User: The target is tail completion protein gp17 from Ruminococcus.

Target sequence: MMYRKLGFAELAAAVLQVLRENTAYDVYDAVPEDAESPFLFAEVVGKRDSSSKTTWKETFVLHIHCIAKPSRARTEVYQMIQKAEEAMTAPLELPQGVECLTQTETGVQAMQLDETGEWHAVLGYEIMTSYGLKCK

Starting minibinder sequence: MSELEREFIRRYRRQFFIYLLSHFVRFEQAGASEEERDREMREAMEEFFAKIRRAARNDEEYRDFSDEDLREIAEVFEELFERFMREANQ

Predicted complex (target, then binder):
């Protein structure tokens, strides 16, 4: 019996949907050349095997970038972080047969001011999926 | 440097900053030493240069850039890279 595993594109789509439905920001998986701040950018960085002896599992690493409009203060990027984190508490819509076991916030990974005056922040997530028993 | 070259730089500099930050975070998460990370980041910068060189050649607006023009553009991006790394290492 073959299990359906979650694809990178399916996870990216689920994350984009959650962010688009639950924030007022533009959200991209490929940032347009003419994108205007503020916006969010989500990328699936990769995955690793996280199976137990008996169960097929994977852990995906996800980054959400917050790019704030130019400002003297960090207020805009802090607000974006809060809104993105709140949006990510909503359930991801994953395909049938794919169960999200955990969704872990790994926190703000970086925050840096671009010379354009735009603050950038990177939020980290780990998403563990389960597919079923190994020995059936 | 021509105005067209400056426009090209402005068009790609935000993507470059996002690219650098994304890679820097990935190398930090992997537990690389500062020296290993700096080496990997320079390799990533070179990969970005290759990408934008191809983009310029495939865009009718920019395809007439000479090799000298592209070298001047790369020098600007290298300076942006050095500034990024100094700030990221603070």
């Amino acid at each position: 019996m073959m299990y359906r595993k979650l694809g990178f594109a399916e996870l990216a789509a689920a994350v984009l949907q959650v962010l688009r439905e639950n924030t007022a920001y533009d959200v991209y998986d490929a940032v347009p050349e003419d994108a205007e701040s503020p916006f969010l950018f989500a990328e699936v960085v990769g995955k690793r095997d996280s199976s137990s002896k008996t169960t097929w599992k994977e852990t995906f690493v996800l980054h959400i970038h917050c790019i704030a409009k130019p400002s003297r203060a960090r207020t805009e990027v802090y607000q974006m972080i809060q809104k993105a984190e709140e949006a990510m508490t909503a359930p991801l819509e994953l395909p049938q047969g794919v169960e999200c076991l955990t969704q872990t916030e790994t926190g703000v990974q970086a925050m840096q001011l671009d010379e354009t005056g735009e603050w950038h922040a990177v939020l980290g997530y780990e998403i563990m999926t389960s597919y079923g028993l190994k020995c059936k | 440097m021509s105005e067209l070259e400056r426009e090209f730089i402005r068009r790609y500099r935000r993507q470059f900053f996002i690219y650098l930050l994304s890679h820097f975070v990935r190398f930090e998460q992997a537990g690389a030493s500062e020296e290993e990370r700096d080496r990997e980041m320079r390799e990533a910068m070179e990969e970005f240069f290759a990408k934008i060189r191809r983009a310029a050649r495939n865009d009718e607006e920019y395809r007439d850039f000479s090799d000298e023009d592209l070298r001047e553009i790369a020098e600007v991006f290298e300076e942006l890279f050095e500034r990024f790394m100094r700030e990221a290492n603070q």

The structures and binding effects here are predictions from modelled interfaces, not measurements.

In the binder's first helix, F17 rests against target Q112, D114 and H120, and I18 against target F39, F41, I67 and H120. Would F17L/I18A change predicted binding compared with the starting design?

Expert: Yes, predicted binding is far weaker, and no reliable bound arrangement emerges. Both mutations remove hydrophobic surface, which may undermine the fit, but their effects cannot be separated. The starting design stays.

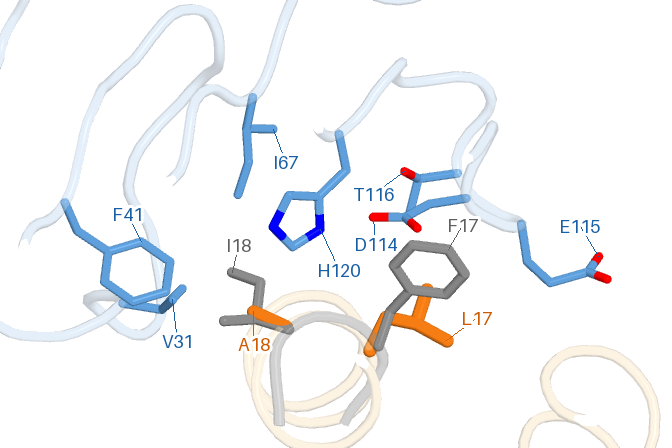
F17L/I18A is shown with target F41, I67, D114 and H120, with old side chains gray, new ones orange and target residues blue. These views use one predicted model apiece and draw its polar contacts as dashes; the text counts only contacts that most of the models share.

User: Is F17H, which changes only the ring lying against target Q112, D114 and H120, a predicted gain in affinity?

Expert: No, it reduces predicted affinity and is dropped. The binder's placement is again uncertain, so there are no dependable contacts to explain the loss.

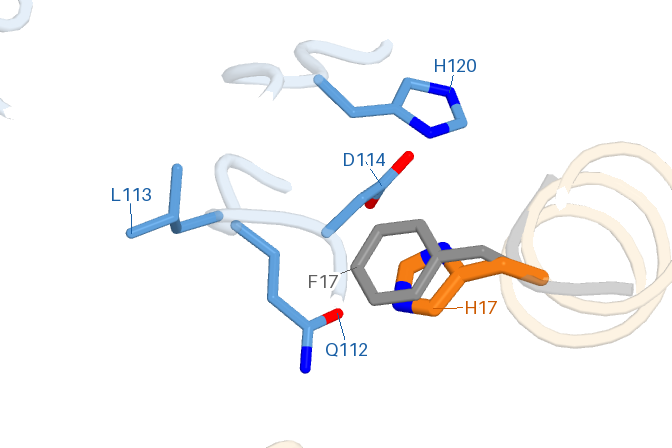
F17H is shown with target Q112, L113, D114 and H120.

User: Binder R11 forms a salt bridge with E33, in a target loop. Would an R11K variant be expected to lose grip?

Expert: No, its predicted grip stays about the same. Lysine keeps the salt bridge, so either positive side chain seems to serve, although binder Y12 loses its hydrogen bond to E33. The mutation is not kept.

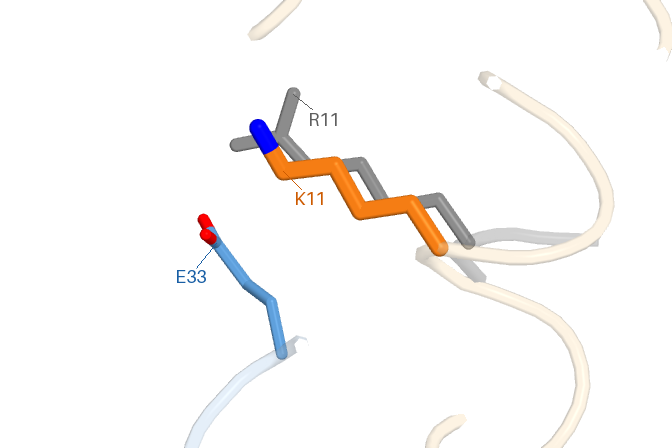
R11K is shown with target E33.

User: Binder Q15 only grazes target V31, P32 and E33. Would Q15N make any difference to predicted binding?

Expert: Yes, predicted binding is far stronger. N15 nestles against target V31 and hydrogen-bonds to its backbone. Being one carbon shorter probably puts the amide at the right distance from the loop. Binder Y12 loses its hydrogen bond to target E33 and binder F84 leaves target Q112, yet this becomes the best design so far.

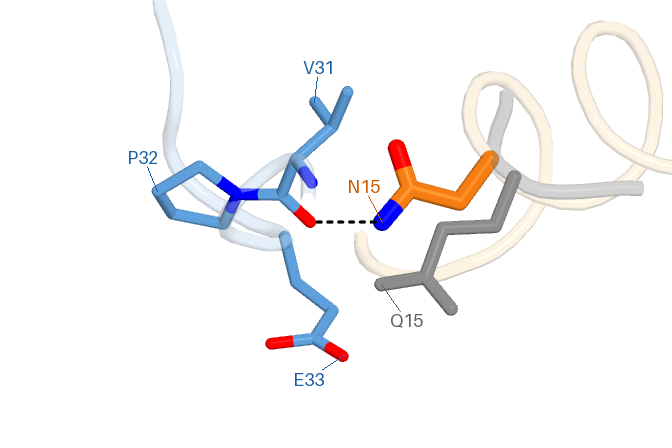
Q15N is shown with target V31, P32 and E33.

User: Binder R11 touches target E33. Binder R14 hydrogen-bonds to the backbone of target A35, lies against F39 and forms a salt bridge with E118. Does R11W/R14F raise predicted affinity?

Expert: No, predicted affinity falls sharply, and the pair is discarded. W11 contacts target E33 and D34, while F14 contacts A35, F39, I67 and E118. Phenylalanine cannot supply R14's hydrogen bond or salt bridge, and these acidic surroundings may suit arginines better than aromatic rings, though neither mutation is isolated.

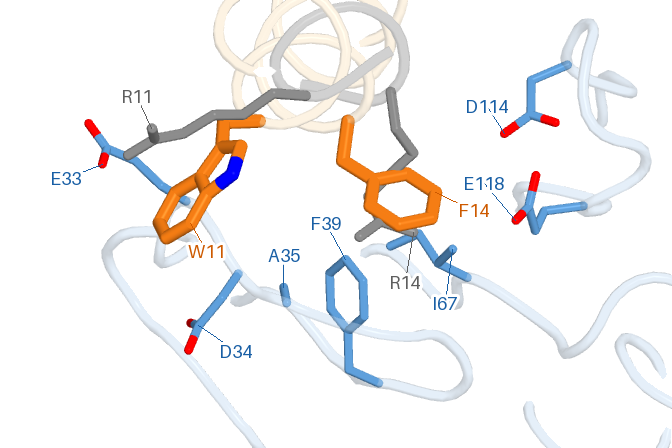
R11W/R14F is shown with target E33, D34, A35, F39 and E118.

User: Binder E28 has no consistent contact with the target. Would E28R loosen the modelled grip?

Expert: No, the modelled grip tightens. R28 hydrogen-bonds to the backbone of Q109 in a target strand, and binder R13 gains a salt bridge with target D114. Arginine's reach and hydrogen-bond donors probably let it use a backbone group that glutamate cannot. E28R joins Q15N in the best design so far.

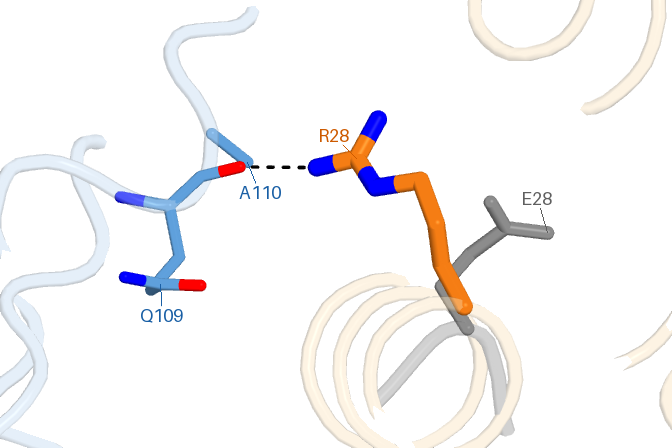
E28R is shown with target Q109 and A110.

User: Binder R14 still engages target A35, F39 and E118, and binder F17 now covers target Q112, L113, D114 and H120. Would R14H/F17L alter predicted binding?

Expert: Yes, it is predicted to bind far more weakly and is set aside. H14 keeps the A35 and F39 contacts but has a hydrogen bond to E118 in place of the salt bridge. L17 touches only D114. Lost charge pairing and a poorer fit at binder position 17 could both contribute.

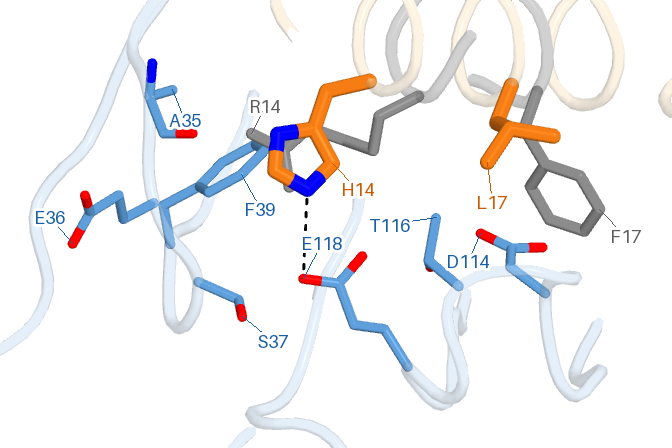
R14H/F17L is shown with target A35, F39, D114 and E118.

User: With Q15N/E28R in place and binder F17 across target Q112, L113, D114 and H120, is F17H a predicted affinity gain?

Expert: No, predicted affinity drops greatly, so F17 stays. H17 retains only D114, while binder R13 loses its salt bridge to that residue and binder N15 fits less closely against target V31. A polar ring may be costly to bury here without a hydrogen-bond partner.

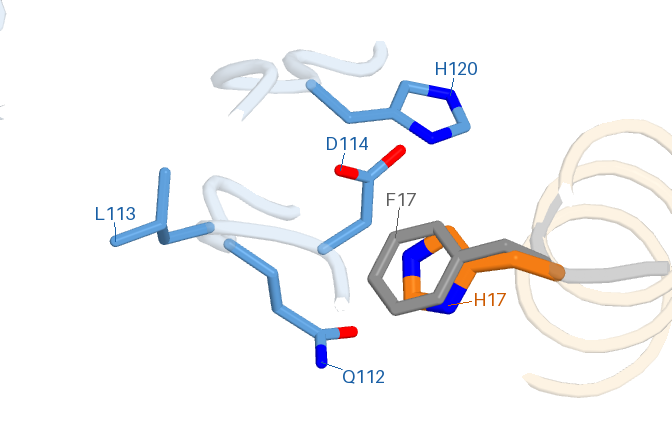
F17H is shown with target Q112, L113, D114 and H120.

User: Would R14S, replacing the binder arginine that engages target A35, F39 and E118, be expected to lose grip?

Expert: Yes, its predicted grip loosens, and R14 is retained. Serine merely brushes E118, and binder N15 also loses its hold on target V31. This single mutation suggests that arginine's length and charge help secure this part of the interface.

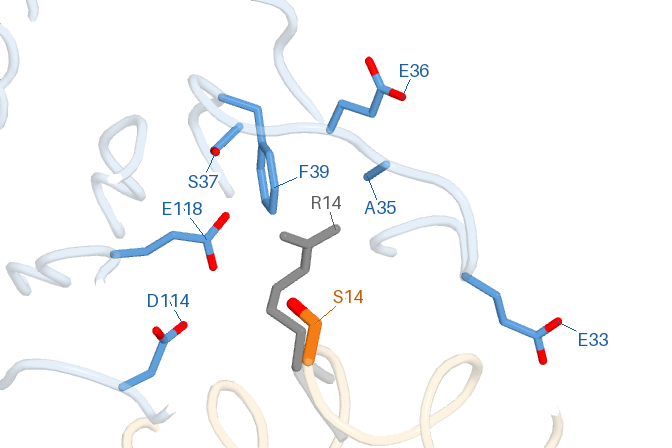
R14S is shown with target A35, F39 and E118.

User: F17A removes the binder ring that covers target Q112, L113, D114 and H120. Would predicted binding differ from the best design so far?

Expert: No, predicted binding is essentially the same, and the mutation is not adopted. A17 touches only D114, while binder L21 picks up target A110, Q112 and H120. That might compensate, but L21 also gains contacts with F17H, so contacts do not fully explain the difference. The ring appears dispensable in this design.

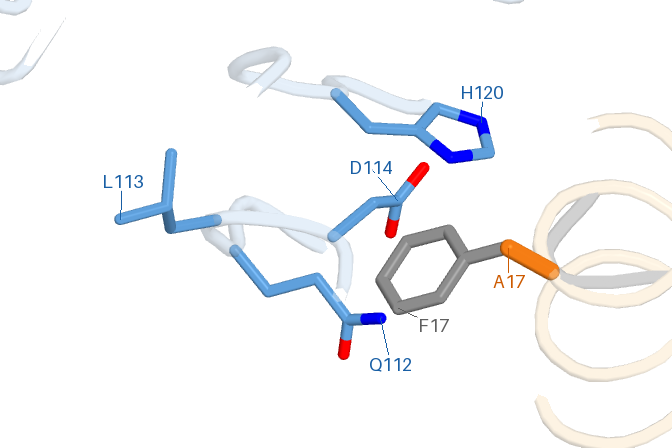
F17A is shown with target Q112, L113, D114 and H120.

User: In the binder's third helix, L80 skims target E115 and A88 skims target Q112. Does L80Q/A88M improve predicted affinity?

Expert: Yes, predicted affinity improves. M88 settles against Q112, while Q80 only lightly touches D114 and E115. Binder L21 also gains target Q112 and H120. Methionine's reach may help, and glutamine may suit the acidic edge better than leucine, but neither can be credited alone. Both enter the best design so far.

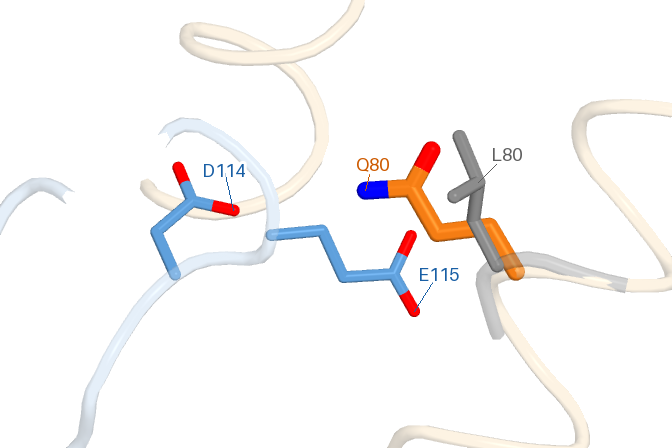
L80Q is shown with target D114 and E115.

User: Binder L21 now sits against target Q112, H120 and V122. Would L21Q weaken the predicted grip?

Expert: Yes, the predicted grip loosens greatly, so L21 stays. Q21 hydrogen-bonds to Q112 and still touches H120, but loses V122, and binder F17 loses H120. The new hydrogen bond probably cannot repay the loss of a snug hydrophobic contact.

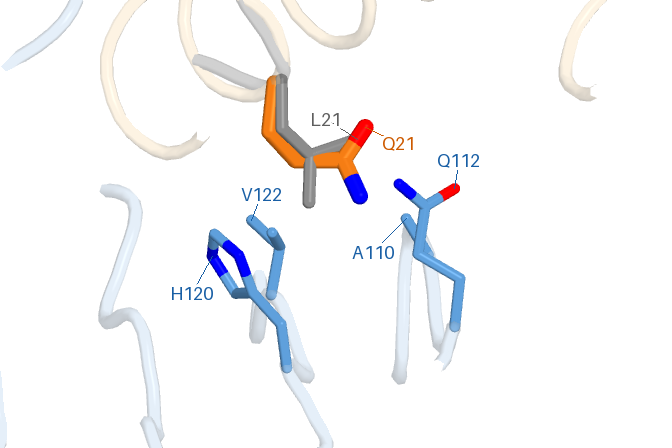
L21Q is shown with target Q112, H120 and V122.

User: Binder Y12 leans on target E33, and binder R13 on target T116. Would Y12H/R13I shift predicted binding?

Expert: Yes, predicted binding is weaker, and neither mutation is kept. H12 still contacts E33, but I13 scarcely reaches T116, and binder F17 loses target H120. Removing a long, positive side chain near an acidic loop may matter, though the histidine could also contribute.

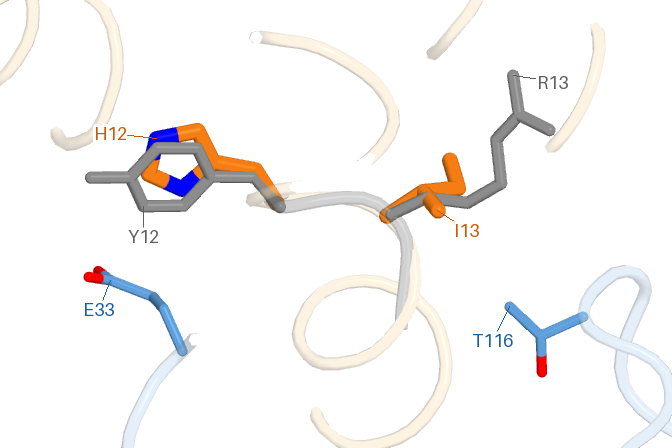
Y12H/R13I is shown with target E33 and T116.

User: Binder F17 now contacts target D114 and H120. Is F17V expected to increase affinity?

Expert: No, predicted affinity decreases, and F17 remains. V17 touches only D114, and binder M88 loses target Q112. Since alanine is tolerated in an earlier design, smaller size alone is an unconvincing explanation. Valine's branching near the backbone may suit the helix poorly.

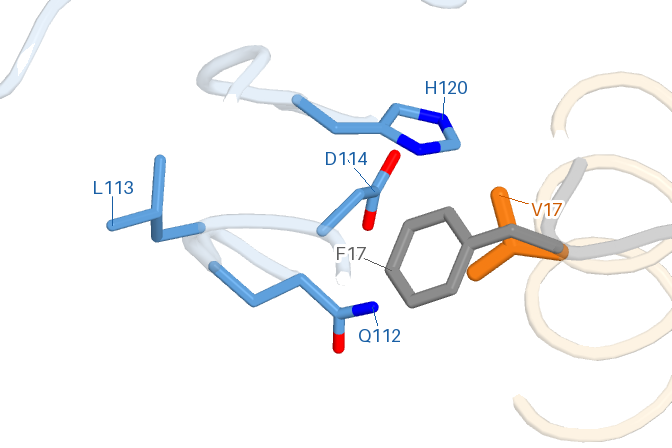
F17V is shown with target Q112, D114 and H120.

User: With binder Y12 against target E33 and binder F17 against target D114 and H120, would a Y12D/F17N variant lose grip in the predictions?

Expert: Yes, its predicted grip is much looser, and it is discarded. D12 puts a negative charge near E33. N17 keeps D114 and hydrogen-bonds to target T116 but loses H120, and binder N15 loses its hydrogen bond to target V31. Repulsion and a polar residue at binder position 17 are both plausible causes.

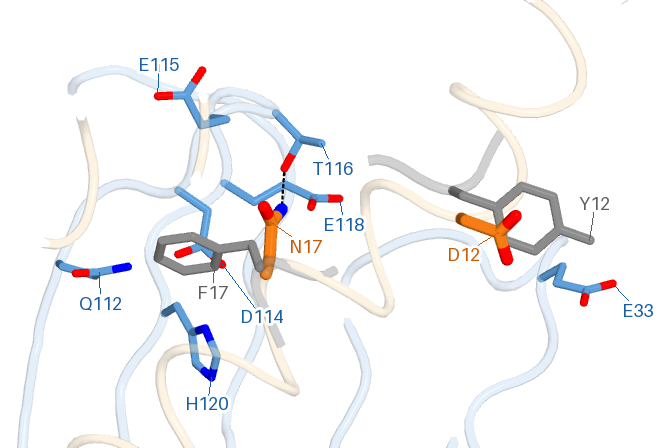
Y12D/F17N is shown with target E33, D114, T116 and H120.

User: In the third helix, binder R83 forms a salt bridge with target E115, and binder E87 grazes target Q112. Would R83E/E87Q affect predicted binding?

Expert: Yes, predicted binding weakens, so the pair is left out. E83 now faces E115 with the same charge, while Q87 makes only glancing contact with E115. Turning attraction into repulsion is the likely reason, although that mutation is not isolated.

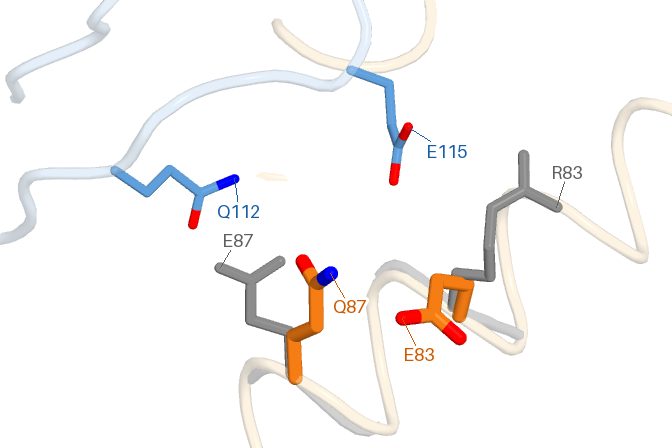
R83E/E87Q is shown with target Q112 and E115.

User: Binder R14 engages target A35, F39, T116 and E118, while binder F17 touches target D114 and H120. Is R14Q/F17Y a predicted gain in affinity?

Expert: No, it lowers predicted affinity and is not carried forward. Q14 keeps F39 and hydrogen-bonds to E118, but loses the salt bridge, A35 and T116. Y17 touches only D114. A neutral amide may be an incomplete substitute for arginine, and the added hydroxyl may also be unhelpful.

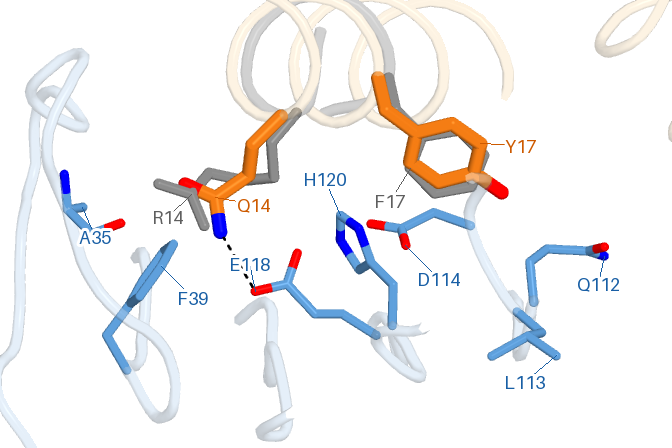
R14Q/F17Y is shown with target A35, F39, D114, E118 and H120.

User: Binder R13 touches target T116, and binder L21 touches target Q112, H120 and V122. Would R13V/L21F be expected to loosen the grip?

Expert: Yes, the predicted grip loosens greatly, and both are dropped. V13 has no lasting target contact. F21 adds target A110 and M111, but binder F17 loses D114 and H120, and binder I18 loses target V31. The larger ring may displace its neighbours, though losing R13 could matter too.

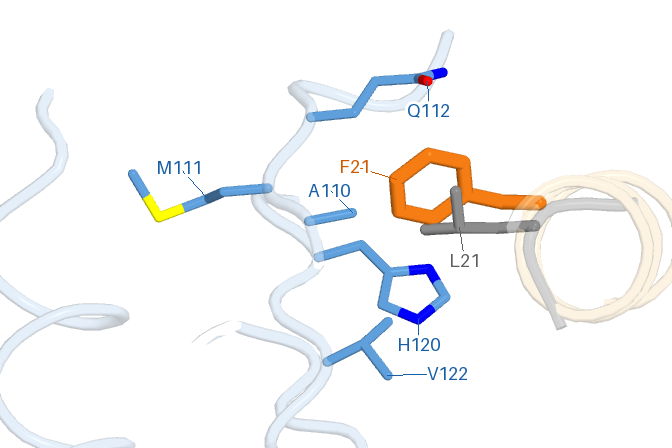
L21F is shown with target A110, M111, Q112, H120 and V122.

User: Would L21F alone, replacing the binder leucine against target Q112, H120 and V122, change predicted binding?

Expert: Yes, predicted binding is far weaker, so L21F is enough to cause a large loss without R13V. F21 adds target A110 and D114, yet binder F17 again loses H120. Together with L21Q, this suggests that the site needs leucine's size as well as its hydrophobicity. L21 stays.

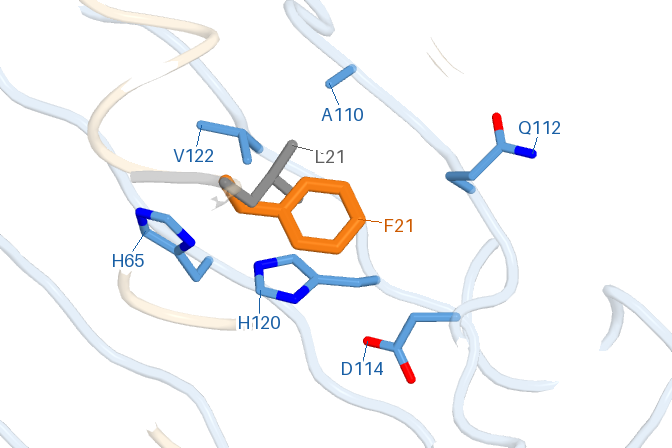
L21F is shown with target A110, Q112, D114, H120 and V122.

User: Which design is best overall?

Expert: It carries Q15N/E28R/L80Q/A88M and is predicted to bind far more strongly than the starting design, with a confidently modelled interface.

Final sequence: MSELEREFIRRYRRNFFIYLLSHFVRFRQAGASEEERDREMREAMEEFFAKIRRAARNDEEYRDFSDEDLREIAEVFEEQFERFMREMNQ

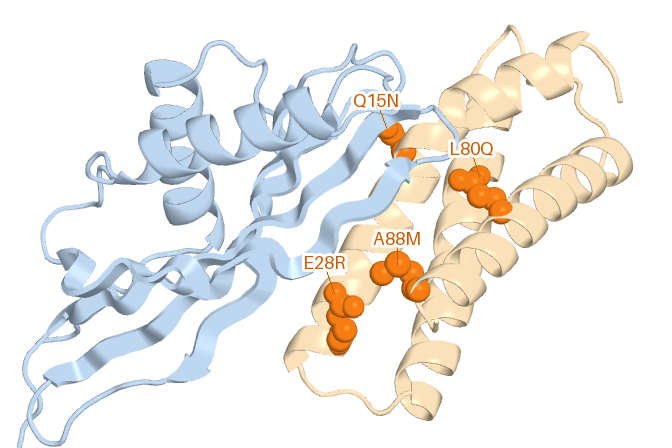
The final complex is shown with the target pale blue, the binder pale orange and side chains that differ from the start as orange spheres.

User: What does this target want from a binder?

Expert: The predictions favor a helix laid across the target's strands, with hydrophobic residues in the middle. Binder I18 covers target V31, F39, F41 and H120, and binder L21 fits against target Q112, H120 and V122. At binder position 17, phenylalanine is retained and alanine is tolerated in the one design tried.

Around that centre, they favor side chains that reach the target's backbone: binder N15 to V31, R28 to Q109 and R14 to A35. Positive charge appears to suit the acidic residues, with binder R14 paired to target E118 and binder R83 to target E115. The third helix's Q80 and M88 are favored as a pair. Binder S22 and R26 engage target E43, and binder V25 and Q29 meet target H63, but these positions are never varied.

The predictions argue against glutamine or phenylalanine at binder position 21, histidine or valine at 17, and replacing R14. Paired mutations also suggest avoiding negative charges beside target E33 and E115. Extra contacts are no guarantee of better predicted binding, especially when a bulkier side chain costs its neighbours theirs.